# Side-chain replacements in a nanobody against a Bacillota monooxygenase

The site on this target, a Bacillota protein of the antibiotic biosynthesis monooxygenase subfamily, posed a mixed chemical problem. A binder had to cover a helical surface rich in nonpolar side chains and prolines while accommodating polar and acidic groups on the neighbouring strands.

Target sequence: MTLVITENIVSNREEYLKLARAFAEDGRNDKGCHGMEVYLDPEKTDTVVFVSTWDAKEDFLGHVHGPSFAKHIPGMAPYYVSGSDRVLVDGL

Starting nanobody (VHH): EVQLVESGGGLVQPGRSLTLSCAASGFIDEILFVGWYRQAPGKQRELVAAINNKETNYADSVKGRFTISRDNAKNSIYLQMNSLRPEDTALYYCAAYDLPPRKAYWGQGTQVTVSS

Predicted structure:
């Protein structure tokens, strides 16, 4: 089980959030996805965070190169300032 | 770093065609996707077309009229714009999106003006 935490700093959080919800709705149906949820940081008003879980890291990489990403992410790019991914594996 | 420089903009009459070019410095063949965006005065920058290794993505307003292409050997991205309309008037930006690191690169833009 792989957990991915994707932090985004954005220029218009309200508009980005609408697009992010639509992206997560499609993305959670990607192969190997066990969930994809959008979170806000109440202290950082310019951030939107995705938390997603996958069977393996390879499924997350497949998602990044897959159709849900290609459909949604290009339209989100105008609001994107910076971000990071943390890829974690279960401790089992 | 990736640097992007657009060219090919200009003033054209409705119904005519233009080809925009984007020269990249840096390794765009490893970039997740590349694309063209546009911004009309007072409006938000919007997607026009994007391309990765497998798929193209077009805004509904340009489908069937515009074609994005990519030449990795020349480190270049192109936008063929056919049947131009006044509403296509905008500053057109080339962009590249990388992962990792999660970074977006933007050109300075090239102006396209469609007017009779």
């Amino acid at each position: 089980m792989t957990l991915v935490i994707t932090e985004n700093i954005v220029s218009n959080r309200e508009e980005y959030l609408k697009l992010a919800r639509a992206f997560a709705e499609d993305g959670r149906n990607d192969k190997g996805c066990h969930g994809m949820e959008v979170y806000l940081d109440p202290e950082k008003t310019d951030t939107v965070v995705f938390v997603s879980t996958w069977d393996a890291k390879e499924d997350f990489l497949g998602h990044v190169h897959g159709p849900s990403f290609a459909k949604h992410i290009p339209g989100m790019a105008p609001y994107y300032v910076s971000g990071s991914d943390r890829v974690l594996v279960d401790g089992l | 770093e990736v640097q992007l420089v657009e060219s090919g903009g200009g003033l054209v009459q409705p119904g005519r065609s233009l080809t925009l070019s984007c020269a990249a410095s840096g390794f765009i063949d490893e970039i997740l996707f590349v694309g063209w965006y546009r911004q009309a005065p007072g409006k938000q920058r919007e997607l026009v077309a994007a391309i990765n290794n497998k798929e193209t993505n077009y805004a509904d307003s340009v489908k069937g009229r515009f074609t994005i292409s990519r030449d990795n050997a020349k480190n270049s991205i192109y936008l063929q714009m056919n049947s131009l309309r006044p509403e296509d008037t905008a500053l057109y930006y080339c962009a590249a999106y990388d992962l990792p690191p999660r970074k977006a690169y933007w050109g300075q833009g090239t102006q396209v003006t469609v007017s009779s």

Residues were numbered sequentially along each chain, not by an antibody convention. Every structure and binding outcome was computed, with nothing measured experimentally. Each step was made on, and compared with, the best design up to that point, called the incumbent.

## 1. N57W

The binder's N57, in CDR2, hydrogen-bonded to the backbone of target A70 and K71. In the prediction, N57W seemed to hurt binding severely and was discarded. The tryptophan found no lasting contact, and binder Q44 and E55 lost target Y79 and P67, respectively. The indole was probably too bulky to settle against this helix.

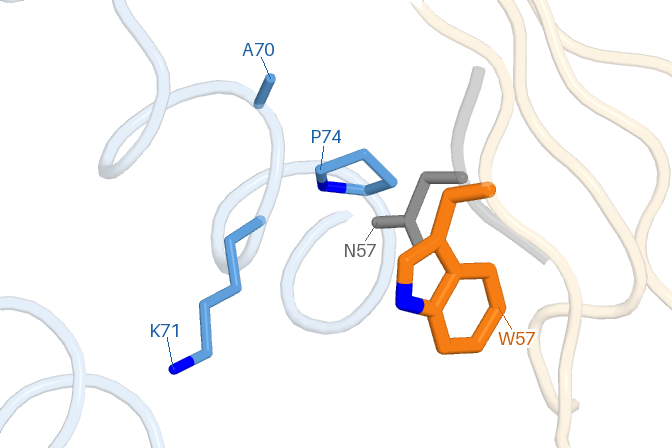
N57W beside target A70, K71 and P74, with the old side chain gray, the new one orange and target residues blue. The close-ups each come from a single predicted structure, whose polar contacts are dashed; the text counts only contacts that most of the models share.

## 2. R102T

In CDR3, binder R102 formed a salt bridge with target D85, hydrogen-bonded to N8 and the E7 backbone, and lay against T6, Y80 and S84. R102T was predicted to be strongly detrimental to binding relative to the incumbent and was dropped. Threonine kept only the contact with target Y80, including a backbone hydrogen bond, and was presumably too short to reach the strands.

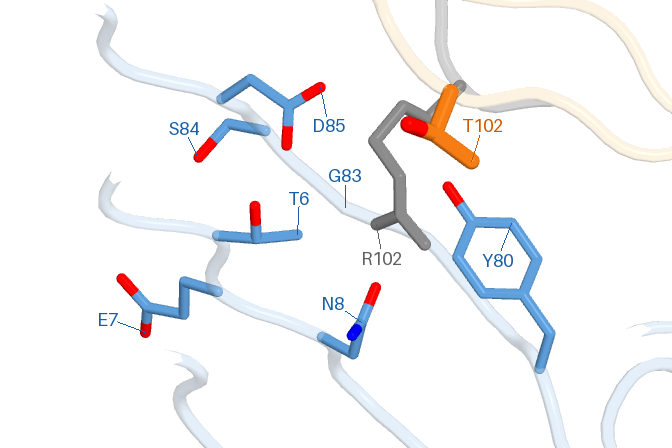
R102T with target T6, E7, N8, Y80, S84 and D85.

## 3. E55D and Y97A

Binder E55 (CDR2) rested on target P67, and binder Y97 (CDR3) on target I73 and Y80. The binder bearing E55D and Y97A was expected to bind about as well as the incumbent, which stayed. A97 had no persistent partner, while binder D55 and N52 met target A70. Either the lost contacts mattered little or the new ones offset them.

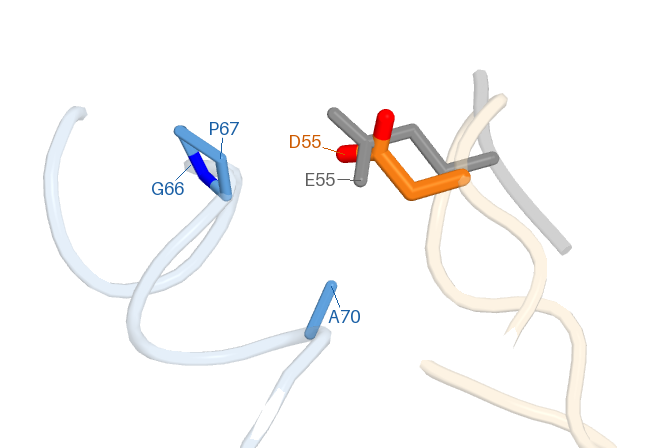
E55D near target G66, P67 and A70.

## 4. A50Y and R102H

Binder A50 (CDR2) sat against target P74, while binder R102 reached the strands. Next to the incumbent, the variant with A50Y and R102H was predicted to bind far worse and was rejected. It could not be placed reliably on the target, so no contacts could be read. Crowding at P74 and loss of the salt bridge were both plausible causes.

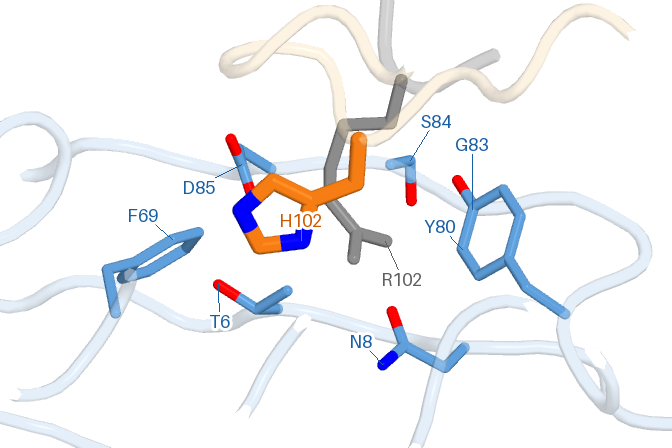
R102H with target T6, N8, F69, Y80 and D85.

## 5. R102D

R102D reversed the charge of the binder residue paired with target D85. The replacement appeared to weaken modelled binding and was not kept. Only its backbone hydrogen bond to target Y80 survived, and binder Y97 and W106 lost target Y80 and A77, respectively. Aspartate probably lacked both the reach and the charge to engage the acidic strand.

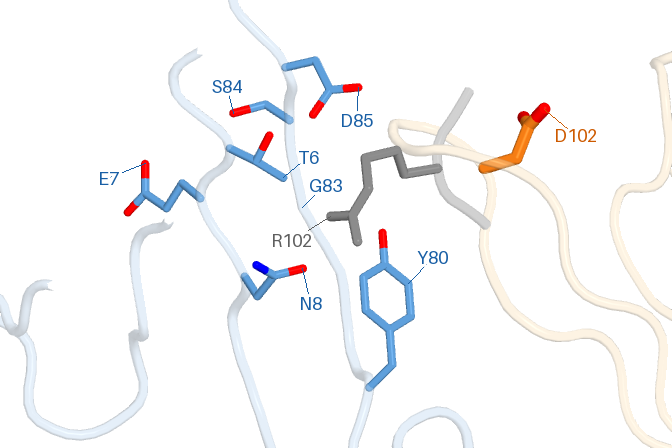
R102D among target T6, E7, N8, Y80 and D85.

## 6. L32S and N57L

Binder L32 (CDR1) nestled against target V64, H65 and F69, and binder N57 bonded to the helix backbone. Together, L32S and N57L were computed to be detrimental to binding, and the incumbent stood. Serine made no stable contact, leucine met target P74, and binder F33 shifted from target I73 to A70. Lost nonpolar contact at position 32 was a plausible cause, although neither replacement was isolated.

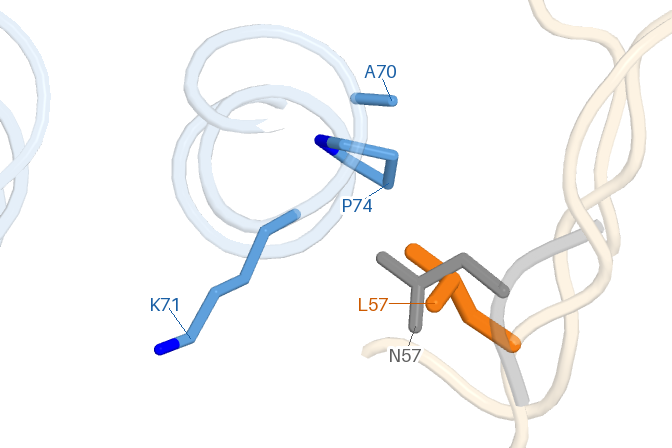
N57L beside target A70, K71 and P74.

## 7. F33L and N57Q

Binder F33 (CDR1) covered target I73 and P74, near the backbone groups held by binder N57. The binder carrying F33L and N57Q was predicted to hold the target less well than the incumbent and was set aside. Both new residues preserved those interactions, and glutamine added target P74, though contacts with target G75 and P67 lapsed elsewhere. The contacts did not clearly explain the decline.

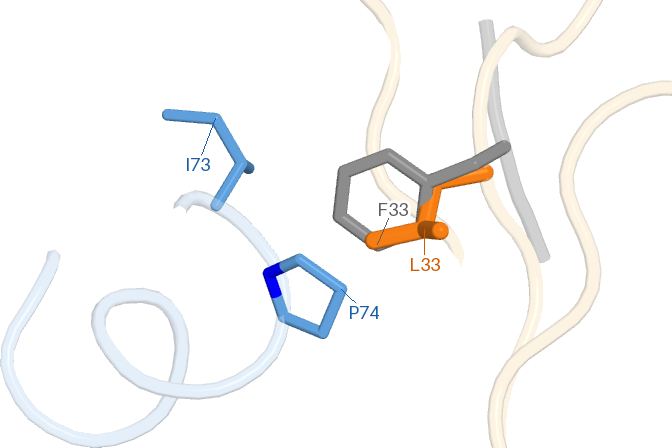
F33L with target I73 and P74.

## 8. L32M

L32M put a flexible, unbranched chain where the binder's leucine had touched target V64, H65 and F69. Compared with the incumbent, the variant bound worse in the prediction and was dropped. Methionine did not settle on the patch, and binder F33 and Y97 both lost target I73. New contacts nearby, including binder I31 with target H65, apparently did not compensate. Leucine's shape probably mattered beyond its hydrophobicity.

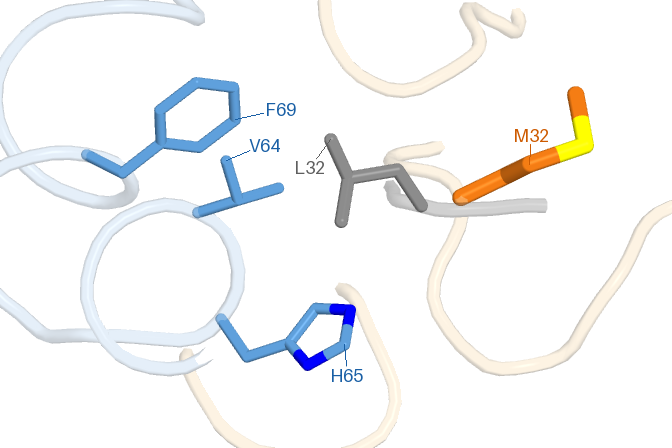
L32M with target V64, H65 and F69.

## 9. R102F

R102F exchanged the binder's link to target E7, N8 and D85 for an aromatic ring. It seemed to impair computed binding, and the incumbent remained. Phenylalanine lay against target I73 and Y80 and kept the backbone hydrogen bond to Y80, but left the strands. Nonpolar contact apparently could not substitute for arginine's polar network.

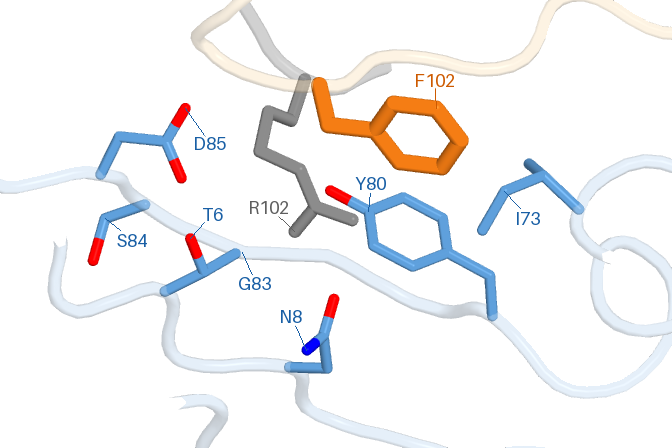
R102F with target T6, N8, I73, Y80 and D85.

## 10. L32E and R102K

Binder L32 occupied the target's V64, H65 and F69 patch, and binder R102 paired with target D85. L32E with R102K was predicted to be unfavorable for binding relative to the incumbent and was not retained. Glutamate only hydrogen-bonded to target H65, and lysine engaged only target Y80. Positive charge alone thus seemed insufficient to keep the salt bridge, although either replacement could have caused the decline.

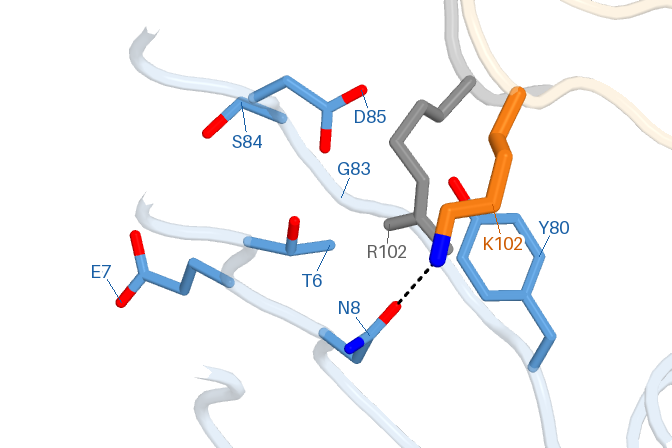
R102K among target T6, E7, N8, Y80 and D85.

## 11. L99Y

Binder L99, in CDR3, touched target V64. The binder bearing L99Y was predicted to bind better than the incumbent and took its place. Tyrosine retained V64 and also lay against and hydrogen-bonded to target D85, where binder R102 gave up some close contact but kept its salt bridge. The gain probably arose because the ring suited the nonpolar helix while the hydroxyl reached the carboxylate.

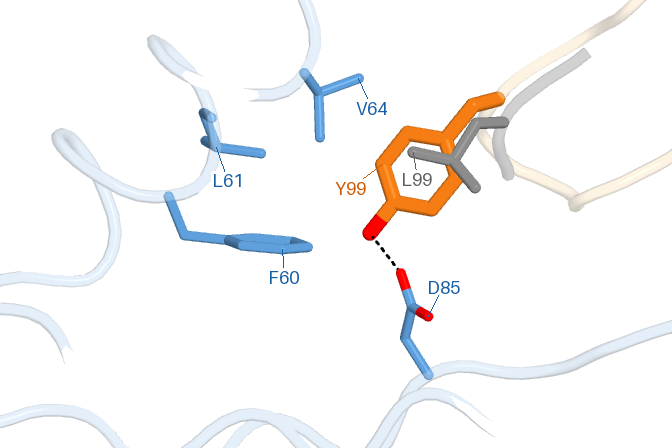
L99Y with target F60, L61, V64 and D85.

## 12. I28T and N57L

Binder I28 (CDR1) had no regular target partner, and in the new incumbent N57 only grazed target A70, K71 and P74. Next to that design, the variant with I28T and N57L showed better modelled binding and became the incumbent. T28 stayed off the target, while L57 rested on P74. Nonpolar contact with the proline was a plausible reason, but an indirect effect of I28T could not be excluded. The result also pointed to L32S as the liability in step 6, though the background differed.

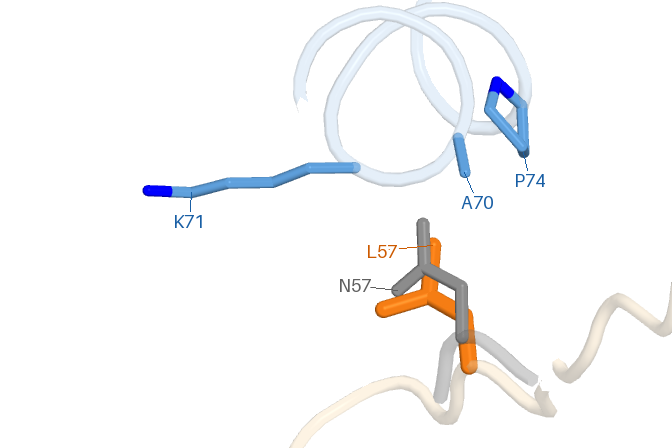
N57L near target A70, K71 and P74.

## 13. L32Y and F33M

In CDR1, binder L32 contacted target V64, H65 and F69, and binder F33 contacted target I73 and P74. L32Y with F33M appeared to damage predicted binding badly and was rejected. Tyrosine lost V64, and binder L47 lost target G75, although methionine added target F69 and A70. The larger ring may have fitted the leucine site poorly, but the two effects were not separated.

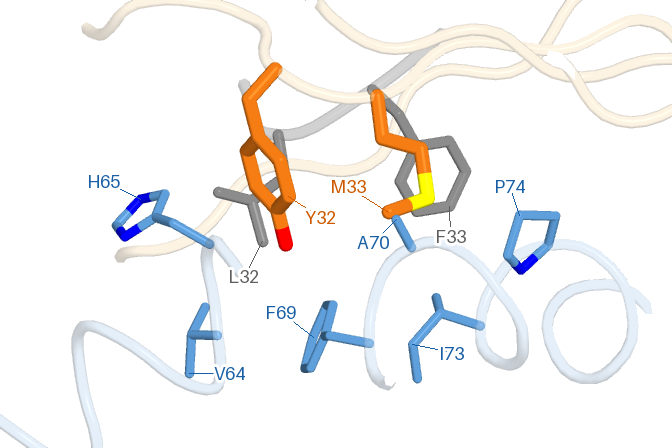
L32Y and F33M with target V64, H65, F69, A70, I73 and P74.

## 14. Y97F

Y97F removed the hydroxyl from a binder ring that now touched target F69, I73 and Y80. The replacement was predicted to be roughly neutral for binding, and the incumbent was kept. Phenylalanine retained F69 and Y80 but not I73, suggesting that the hydroxyl contributed little.

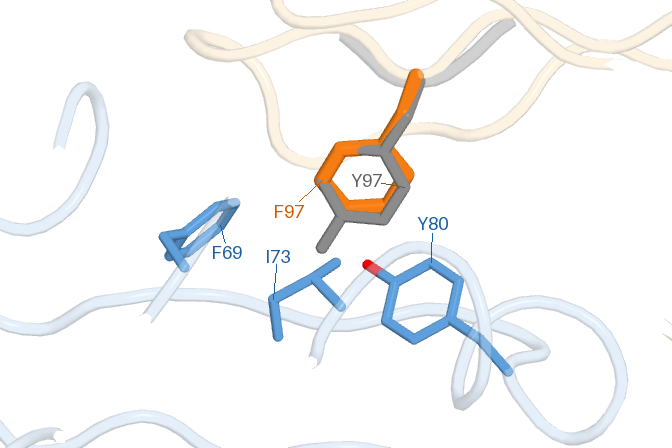
Y97F with target F69, I73 and Y80.

## 15. N52M and R102Y

Binder N52 (CDR2) brushed target A70, while binder R102 contacted target T6, Y80 and G83 and paired with D85. The binder with N52M and R102Y was expected to bind more weakly than the incumbent and was discarded. Methionine spread over target H65, F69 and A70. Tyrosine covered much of arginine's footprint but lost the salt bridge and the backbone hydrogen bond to Y80. Those polar losses may have outweighed the added contact, though neither replacement was tested alone.

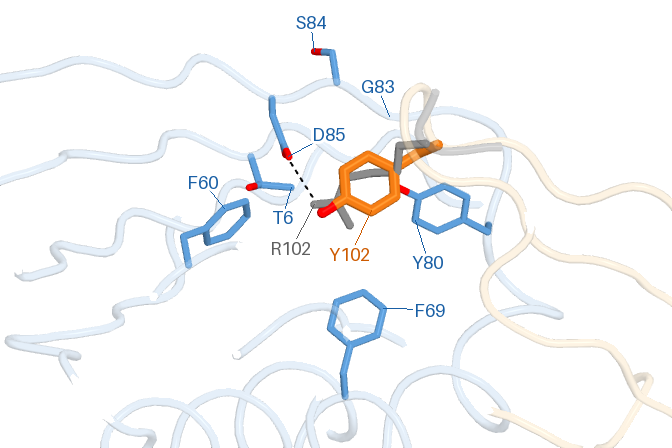
R102Y with target T6, Y80, G83 and D85.

## 16. Y97F and K103R

In CDR3, binder Y97 lay against target F69, I73 and Y80, and binder K103 skimmed Y80. Set against the incumbent, the variant with Y97F and K103R was computed to bind about equally well and was not adopted. F97 touched target A77 instead, R103 found no consistent partner, and binder R102 traded target T6 for a hydrogen bond to N8. Both positions appeared to tolerate conservative replacement.

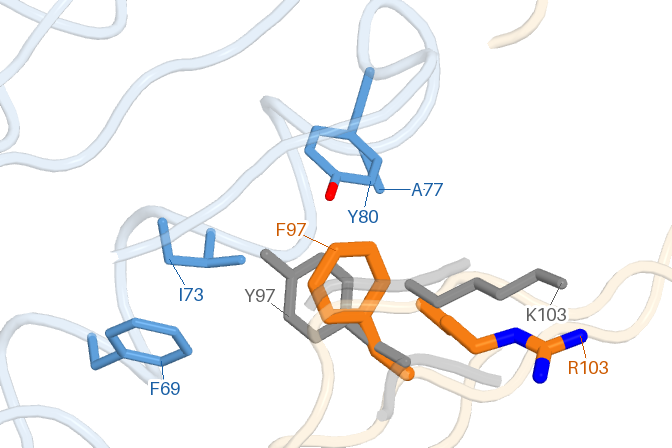
Y97F and K103R with target F69, I73, A77 and Y80.

## The final design and what the target favored

The best design came from step 12 and carried I28T, N57L and L99Y. It was predicted to bind better than the starting nanobody, and its interface was modelled with confidence.

Final sequence: EVQLVESGGGLVQPGRSLTLSCAASGFTDEILFVGWYRQAPGKQRELVAAINNKETLYADSVKGRFTISRDNAKNSIYLQMNSLRPEDTALYYCAAYDYPPRKAYWGQGTQVTVSS

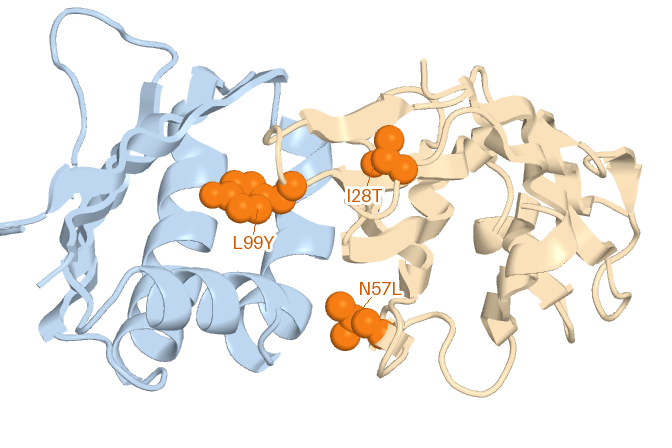
The final complex, with the target pale blue, the binder pale orange and side chains that differ from the start as orange spheres.

Along the target's helices, the predictions favored nonpolar side chains of matching shape. Leucine was preferred at binder position 32, against target V64, H65 and F69. Binder F33, A50 and L57 surrounded target P74 together with framework Y37 and L47, and Y37 also hydrogen-bonded to its backbone. Framework Q44 and W106 extended the cover across target A77, P78 and Y79, although no framework position was varied.

At the strands, the predictions favored long side chains with polar tips that reached target D85: arginine at binder position 102 for a salt bridge, and tyrosine at 99 for a hydrogen bond. Binder positions 55, 97 and 103 tolerated the replacements tried. The predictions disfavored tryptophan at 57 and every design that replaced L32 or R102, even with a side chain as similar as methionine or lysine.